Researcher: The surface in question is a stretch of strands and loops, bordered by helices, on a DUF4250 domain-containing protein from Mycoplasmatota. The binder is an antibody Fv, numbered sequentially along each chain.

Target: MSTLLKMDPHIVLSLVNTKLRDRGKSLDGVCEELGVDKHLIDAFLGEIGYHYDPLLNRYAASPSPSR

Starting design: VH: QVQLQESGPGLVKPSETLSLTCSVSGGSISGYHWTWIRQPPGKGLEWVGYIHGDGQTNYNPSLKSRITISVAPSKNHFSLELTSMTAADTAVYYCARAYFPGNSGIDYWGQGTLVTVSS VL: DIVMTQSPVSLPVTPGEPASISCNSSQSPLLSDDSIRRDWYLQKPGQSPKLMIYLISKRAFGVPDRFSGSGSGTDFTLKISRVEAEDVGVYYCMQVVPGTLTFGPGTRVDIK

Backbone model:
């Protein structure tokens, strides 16, 4: 498992969002660069209430999906 | 359950400002994109813009200079102002909730309110 | 600017037969599919639109399994395996990219 997912989730959040802000970065590209599975990072950041928002192109604080 | 209801004038004179409010009940305003969508009679849907519950906005570029969308979290309302109205702005205006992370999309829509621009 | 097109504009259908609606986006191919959200909405006569398919292929809550979605690149498709009378209305594709929501022009589905 990537050492990234052993860090503080808020540090990972900041890192991922900084990478997404860079020119030409997609979520797939950032996950590839960081060597992490997208689904695992979604779950990891979801535990602190952050979810990927394609309209903002970042992980944003938002309510968990219904149910 | 979440319910949305548009309110505002049904008739606006040319060059005046449209002011609409959407009341949100049955849910928190936080964390969602609160969205305005319009539909001219007999035509398709056009996105006007949104405000995220944290205050961030994005507007349709073709309307951007005329749009202000705002949120009043304490009242669970969000609003649209559209300036310099013309006949081309006659439409049914919908407010809607959107949540694009995950499985919801634009999942709750108001019933729509017809706004007519007439002299 | 993103231009969305839909085909056909009008689709007369016979109940029990399949139907297919296509949507095309003029977006740059440099955006990855994971940065793009693509949905389908149905507006039945006299009603507000309702979400049918999200993320290209996933059915929204309560949507019957006769509805399916697929897509690749700039094209995505909604299919109804066996059309029912209650499926009539206007189907809109919709795309989300950073900063922008865009609806297609709509496909009217009606009973022959």
């Amino acid at each position: 498992m990537s050492t990234l997912l052993k860090m503080d989730p808020h540090i990972v959040l900041s890192l991922v969002n900084t990478k997404l802000r860079d020119r030409g970065k997609s979520l797939d590209g950032v996950c590839e660069e960081l060597g992490v599975d997208k689904h695992l990072i979604d779950a990891f950041l979801g535990e602190i209430g952050y979810h990927y928002d394609p309209l903002l192109n970042r992980y944003a604080a938002s309510p968990s999906p219904s149910r | 359950q979440v319910q949305l209801q548009e309110s505002g004038p049904g008739l606006v004179k040319p060059s005046e400002t449209l002011s609409l409010t959407c009341s949100v009940s049955g849910g928190s305003i936080s964390g969602y994109h609160w969205t305005w969508i319009r539909q001219p009679p007999g035509k398709g849907l056009e996105w006007v813009g949104y405000i995220h519950g944290d205050g961030q906005t994005n507007y349709n570029p073709s309307l951007k200079s005329r749009i202000t969308i705002s949120v009043a979290p304490s009242k669970n309302h969000f609003s649209l102002e559209l300036t310099s109205m013309t006949a081309a702005d006659t439409a049914v205006y919908y407010c809607a909730r959107a949540y694009f992370p995950g499985n919801s999309g634009i999942d709750y829509w108001g019933q729509g309110t017809l706004v007519t621009v007439s002299s | 600017d993103i231009v969305m097109t839909q085909s056909p504009v009008s689709l007369p259908v016979t109940p029990g037969e399949p139907a297919s609606i296509s949507c095309n986006s003029s977006q740059s191919p440099l955006l990855s599919d994971d940065s793009i959200r693509r949905d389908w909405y149905l507006q039945k006569p006299g009603q507000s639109p309702k979400l049918m398919i999200y993320l290209i292929s996933k059915r929204a809550f309560g949507v019957p399994d006769r509805f399916s979605g697929s897509g690749s690149g700039t094209d995505f498709t909604l299919k109804i395996s066996r059309v029912e009378a209650e499926d009539v209305g206007v189907y809109y594709c919709m795309q989300v990219v950073p900063g922008t929501l865009t609806f297609g022009p709509g496909t009217r589905v009606d009973i022959k």

Modeller: Every structure and binding change here is a computational prediction rather than an observation.

Researcher: What do heavy P101S and light V97M, in the two CDR3 loops, do?

Modeller: The starting design has no reliable placement on the target, so the old residues' contacts are unknown. The pair is expected to hurt. The variant cannot be placed either, leaving no structural explanation, and the start remains the working design.

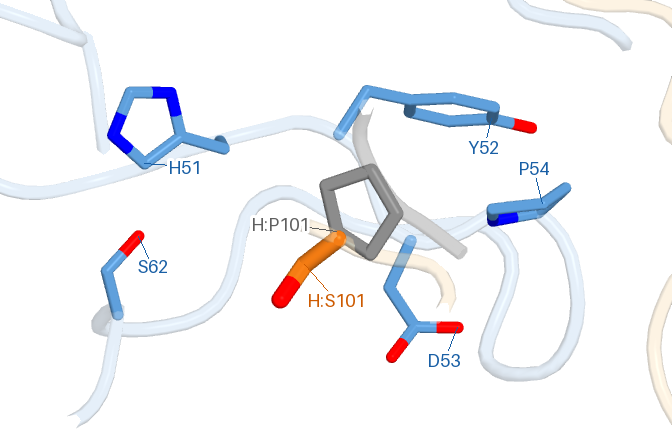
Heavy P101S is shown near target His51, Asp53 and Ser62, with the old side chain gray, the new one orange and target residues blue. In every panel, a dashed line is a polar contact in that particular model; a bond that most other predictions lack is treated as absent in the text.

Researcher: And heavy P101S with heavy H33S, in CDR-H1?

Modeller: Again the old contacts are unknown. This variant is expected to be a stronger binder and becomes the working design. It takes a defined position, with heavy Ser33 hydrogen-bonding to target Asp53, and heavy Ser101 resting against target His51 and hydrogen-bonding to Ser62. Small hydroxyl side chains probably suit this polar patch, though neither edit can be credited alone.

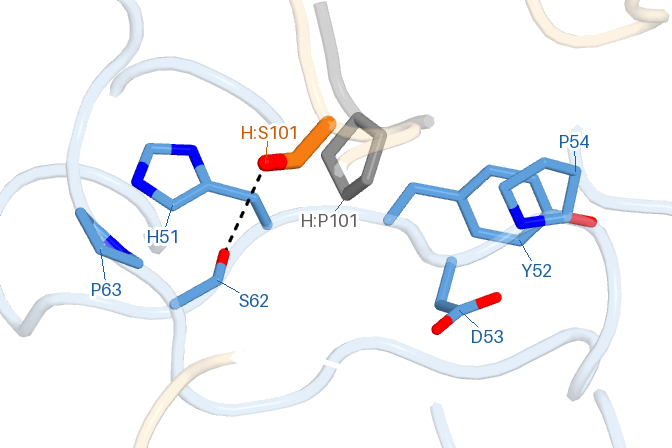
Heavy P101S is shown with target His51, Asp53 and Ser62.

Researcher: What about heavy N58T in CDR-H2 with light G99A in CDR-L3?

Modeller: Both old residues hydrogen-bond to the backbone of target Leu55. Predicted binding is about the same, so neither edit is kept. Both bonds survive, which may explain the tolerance, although heavy Phe100 leaves target Leu55 and heavy Asn103 loses its bond to target Ser66.

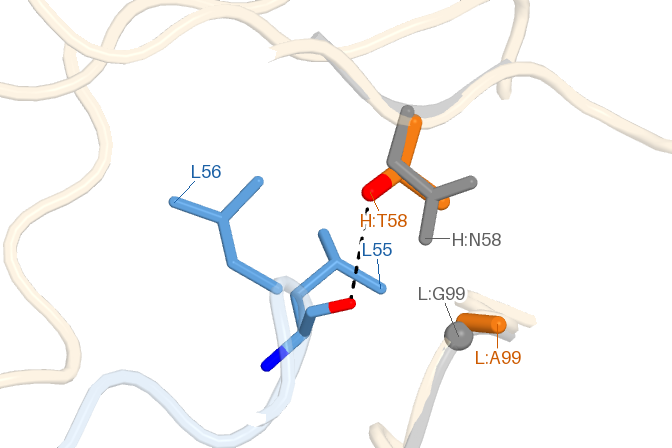
Light G99A and heavy N58T appear beside target Leu55 and Leu56.

Researcher: How do heavy Q56E and light T100L fare?

Modeller: Heavy Gln56 lies against target Leu56 and Arg58, while light Thr100 grazes target Leu55. The modelled interface holds level, and the working design stays. The new residues make the same contacts, and light Asp34 now leans on target Lys38. The glutamate forms no salt bridge with target Arg58, so its charge apparently adds little.

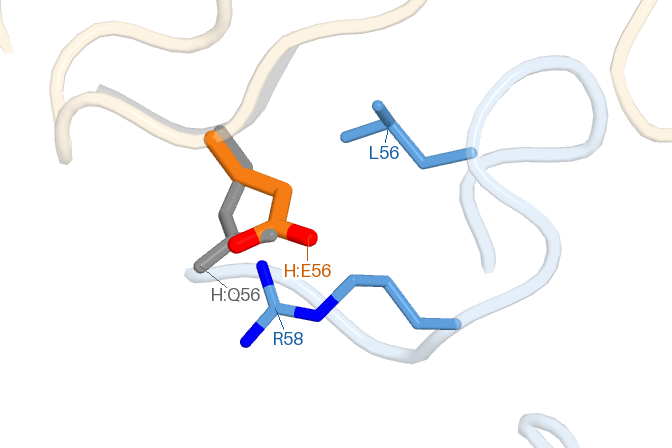
Heavy Q56E is shown with target Leu56 and Arg58.

Researcher: And heavy D54M with light V96L?

Modeller: Heavy Asp54, in CDR-H2, forms a salt bridge with target Arg58, and light Val96, in CDR-L3, sits against target Pro54 and Leu55. The variant is expected to be a weaker binder and is dropped. Leucine keeps valine's contacts, but methionine finds no lasting partner. Losing the charge pair is a plausible cause, though leucine may contribute.

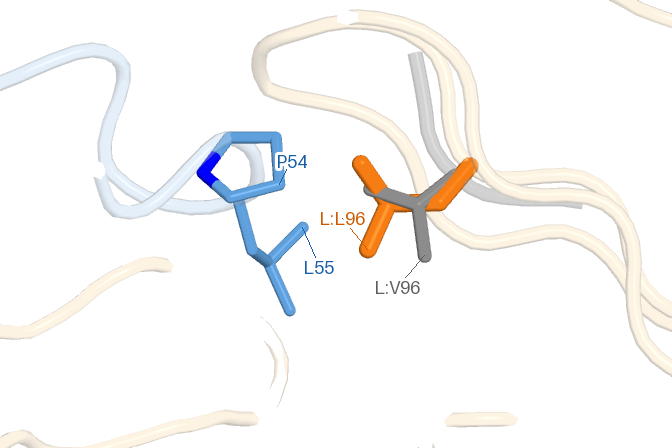
Light V96L appears beside target Pro54 and Leu55.

Researcher: What if light V96L comes with light P98D?

Modeller: Alongside the valine's contacts, light Pro98 rests on target Asn57. These edits are expected to hurt badly and are discarded. No dependable placement remains, so new contacts are unknown. Replacing a rigid proline with a charged residue may unsettle CDR-L3.

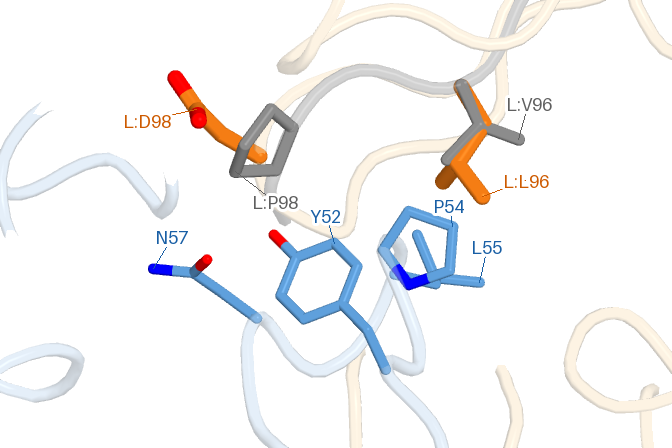
Light P98D and V96L are overlaid on the earlier pose, near target Pro54, Leu55 and Asn57.

Researcher: What about heavy S101A and light V96N?

Modeller: The serine engages target His51 and Ser62, and the valine covers target Pro54 and Leu55. The modelled interface deteriorates sharply, so both old residues stay. The variant's position is uncertain, but alanine lacks the bonding hydroxyl and asparagine would put a polar group on a nonpolar patch. Either could matter.

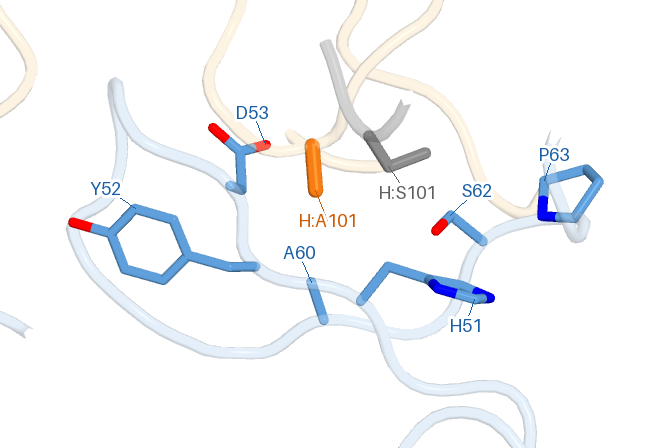
Heavy S101A is overlaid on the earlier pose, near target His51 and Ser62.

Researcher: And heavy N58S alone?

Modeller: Heavy Asn58 hydrogen-bonds to the backbone of target Leu55. The edit is expected to help and joins the working design. Yet serine only brushes target Leu55 and Leu56, while heavy His52 and Phe100 lose their packing against those leucines. The contacts do not explain this gain.

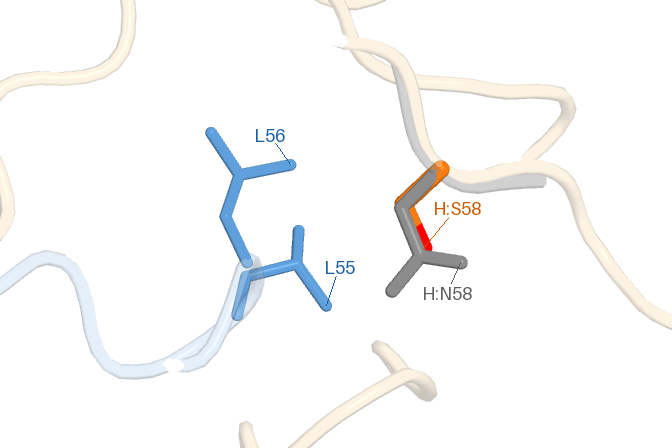
Heavy N58S is shown with target Leu55 and Leu56.

Researcher: What do heavy Y50R and light P98H do?

Modeller: Heavy Tyr50, in CDR-H2, hydrogen-bonds to target Asp53 and lies across Asp53, Leu55 and Leu56. Light Pro98 meets target Asn57. A much weaker binder is expected, and the pair is set aside. The variant has no trustworthy placement, perhaps because it loses the aromatic ring, the proline's rigidity or both.

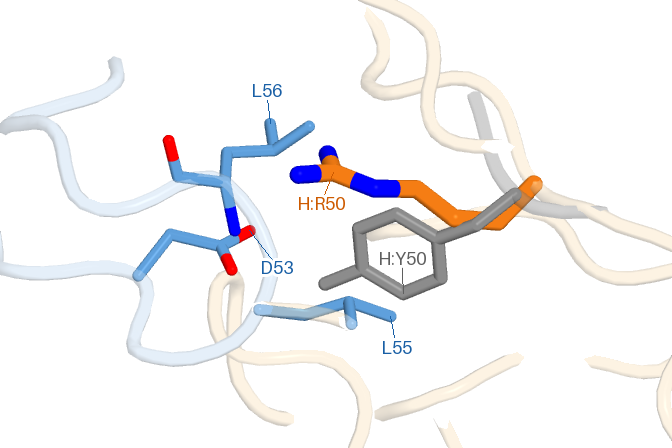
Heavy Y50R is overlaid on the earlier pose, near target Asp53, Leu55 and Leu56.

Researcher: How about heavy G31Y and light D33N, in the CDR1 loops?

Modeller: Heavy Gly31 skims target Ala61, Ser62 and Pro63, and light Asp33 has no consistent contact. The modelled interface improves, making this the working design. Tyrosine settles against target Ala61 and Pro63, while asparagine remains unengaged. The ring covering nonpolar surface is the likelier reason, though the edits are not separated.

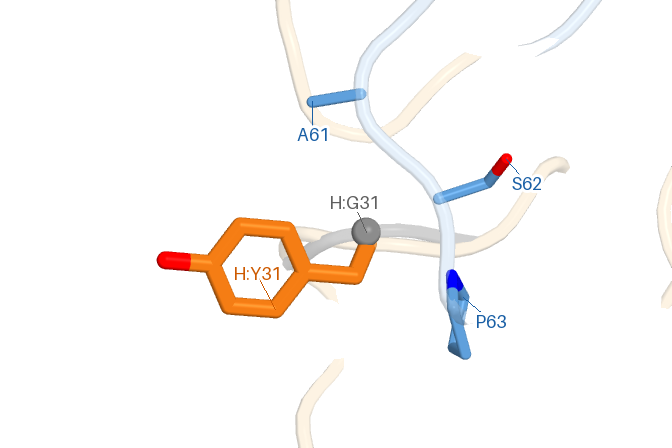
Heavy G31Y appears beside target Ala61, Ser62 and Pro63.

Researcher: And heavy G102S with light V97A?

Modeller: Heavy Gly102 grazes target Pro65, and light Val97 grazes target Pro54 and Leu55. Together the edits are expected to hurt, so neither carries forward. Those faint contacts persist and heavy Phe100 regains target Leu55, leaving the loss unexplained.

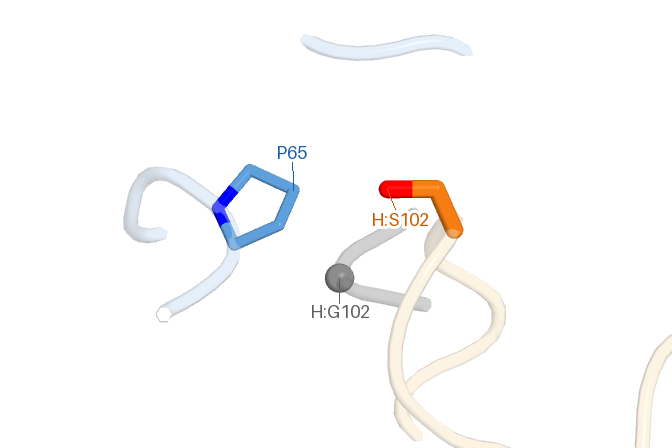
Heavy G102S is shown near target Pro65, with the old binder overlaid on the new pose.

Researcher: What about light S35P and V96I?

Modeller: Light Ser35, in CDR-L1, hydrogen-bonds to target Tyr52, and light Val96 covers target Pro54 and Leu55. The modelled interface deteriorates, and the working design stands. Isoleucine keeps the packing, but proline loses the bond, and light Arg37 comes away from target Pro54. A disturbed CDR-L1 may be responsible.

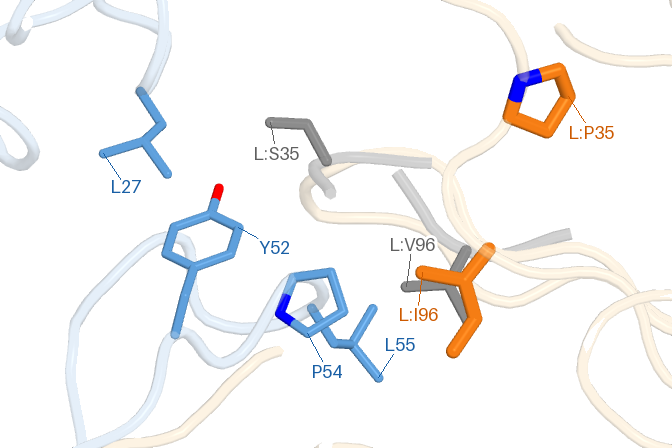
Light V96I and S35P are shown with target Tyr52, Pro54 and Leu55.

Researcher: How do heavy Y32T and Y50G fare?

Modeller: Heavy Tyr32 rests on target Pro63, and heavy Tyr50 spans target Asp53, Leu55 and Leu56. This is expected to be a weaker binder and is not kept. Threonine still reaches Pro63, but glycine makes no stable contact, and light Gly99 loses its backbone bond to target Leu55. Heavy His52, Ser58 and Phe100 gain contacts with the two leucines, apparently too little to replace the ring.

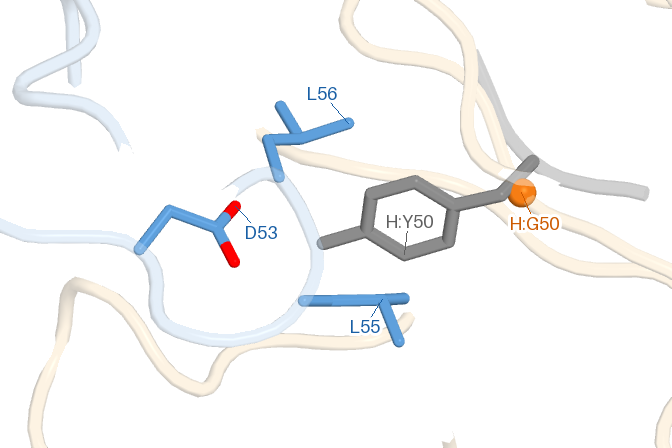
Heavy Y50G appears beside target Asp53, Leu55 and Leu56.

Researcher: What if heavy Y31G and S101P restore those starting residues?

Modeller: The tyrosine covers target Ala61 and Pro63, and the serine engages target His51 and Ser62. Reverting is expected to hurt, so both stay. Glycine only skims the surface. Proline lies against target His51, Tyr52 and Asp53 but lacks the Ser62 bond, and bonds from heavy Ser33 to target Asp53 and heavy Tyr99 to target Ser64 also vanish. These losses probably outweigh contacts gained elsewhere.

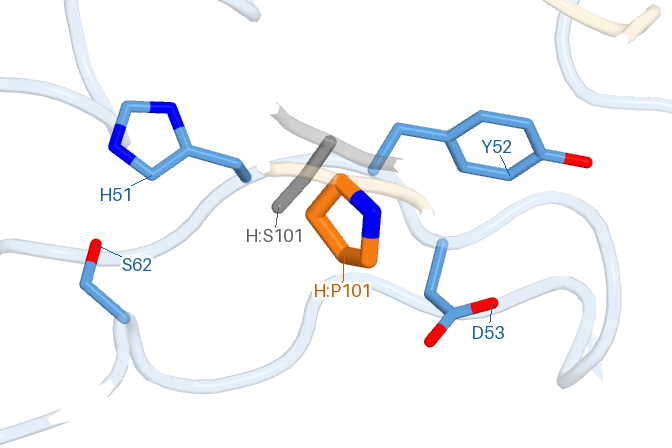
Heavy S101P is shown with target His51, Tyr52, Asp53 and Ser62.

Researcher: And heavy Y50K alone?

Modeller: The tyrosine bonds to target Asp53 and covers Leu55 and Leu56. The modelled interface deteriorates greatly, and the edit is dropped. Lysine forms a salt bridge with Asp53 and still touches both leucines, so contacts alone do not explain it. A flexible, charged chain may be costly to bury where a flat ring fits.

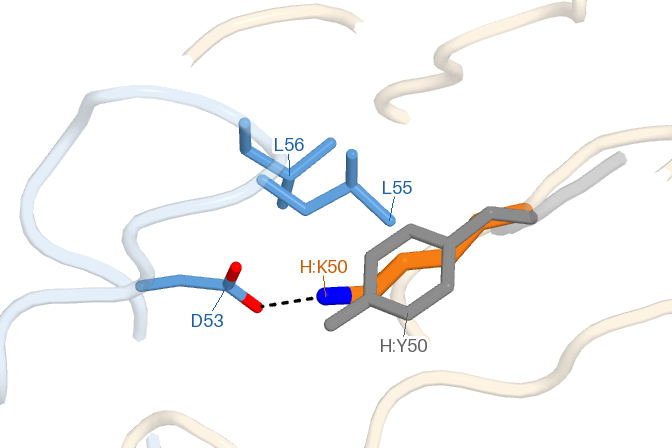
Heavy Y50K appears beside target Asp53, Leu55 and Leu56.

Researcher: What about heavy T57S with light D34P?

Modeller: Heavy Thr57 brushes target Leu56, and light Asp34 forms a salt bridge with target Lys38. Little change in binding is expected, and neither edit is adopted. Serine keeps its faint contact while proline loses the bridge, suggesting that this charge pair is dispensable.

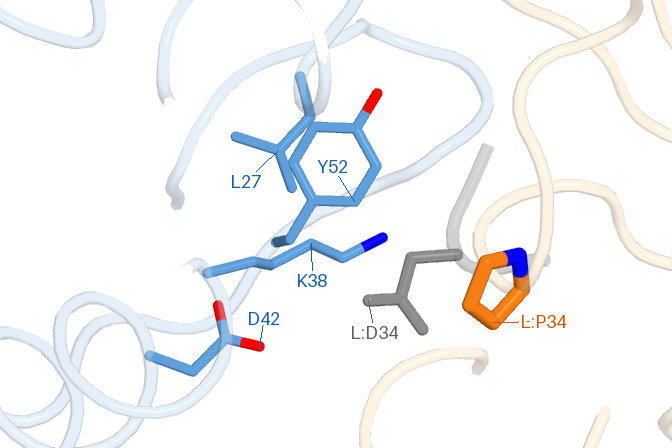
Light D34P is shown with target Leu27, Lys38, Asp42 and Tyr52.

Researcher: Which design comes out best overall?

Modeller: The working design carrying heavy G31Y, H33S, N58S and P101S with light D33N. It is expected to be a far stronger binder than the start, with moderate confidence in its modelled interface.

Final design: VH: QVQLQESGPGLVKPSETLSLTCSVSGGSISYYSWTWIRQPPGKGLEWVGYIHGDGQTSYNPSLKSRITISVAPSKNHFSLELTSMTAADTAVYYCARAYFSGNSGIDYWGQGTLVTVSS VL: DIVMTQSPVSLPVTPGEPASISCNSSQSPLLSNDSIRRDWYLQKPGQSPKLMIYLISKRAFGVPDRFSGSGSGTDFTLKISRVEAEDVGVYYCMQVVPGTLTFGPGTRVDIK

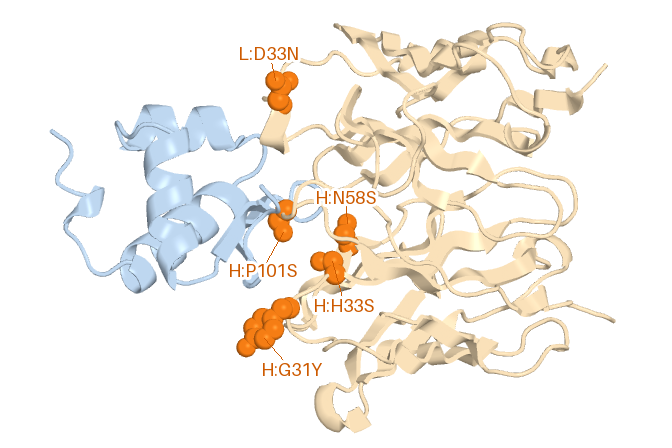
The whole final complex shows the target in pale blue and the binder in pale orange, with side chains that differ from the start as orange spheres.

Researcher: What does this target want from a binder?

Modeller: The predictions favor nonpolar cover for target Pro54, Leu55 and Leu56, supplied by heavy Trp47, Tyr50 and Phe100 and light Val96 and Leu101. They favor an aromatic ring at heavy 31 over target Ala61 and Pro63, small hydroxyls at heavy 33 and 101 for target Asp53 and Ser62, and serine at heavy 58. Paired edits also suggest keeping heavy Asp54 opposite target Arg58, light Ser35 beside target Tyr52, and light Val96 and Pro98 unchanged. Most clearly, the predictions disfavor trading heavy Tyr50 for a positive side chain, even one that gains a salt bridge.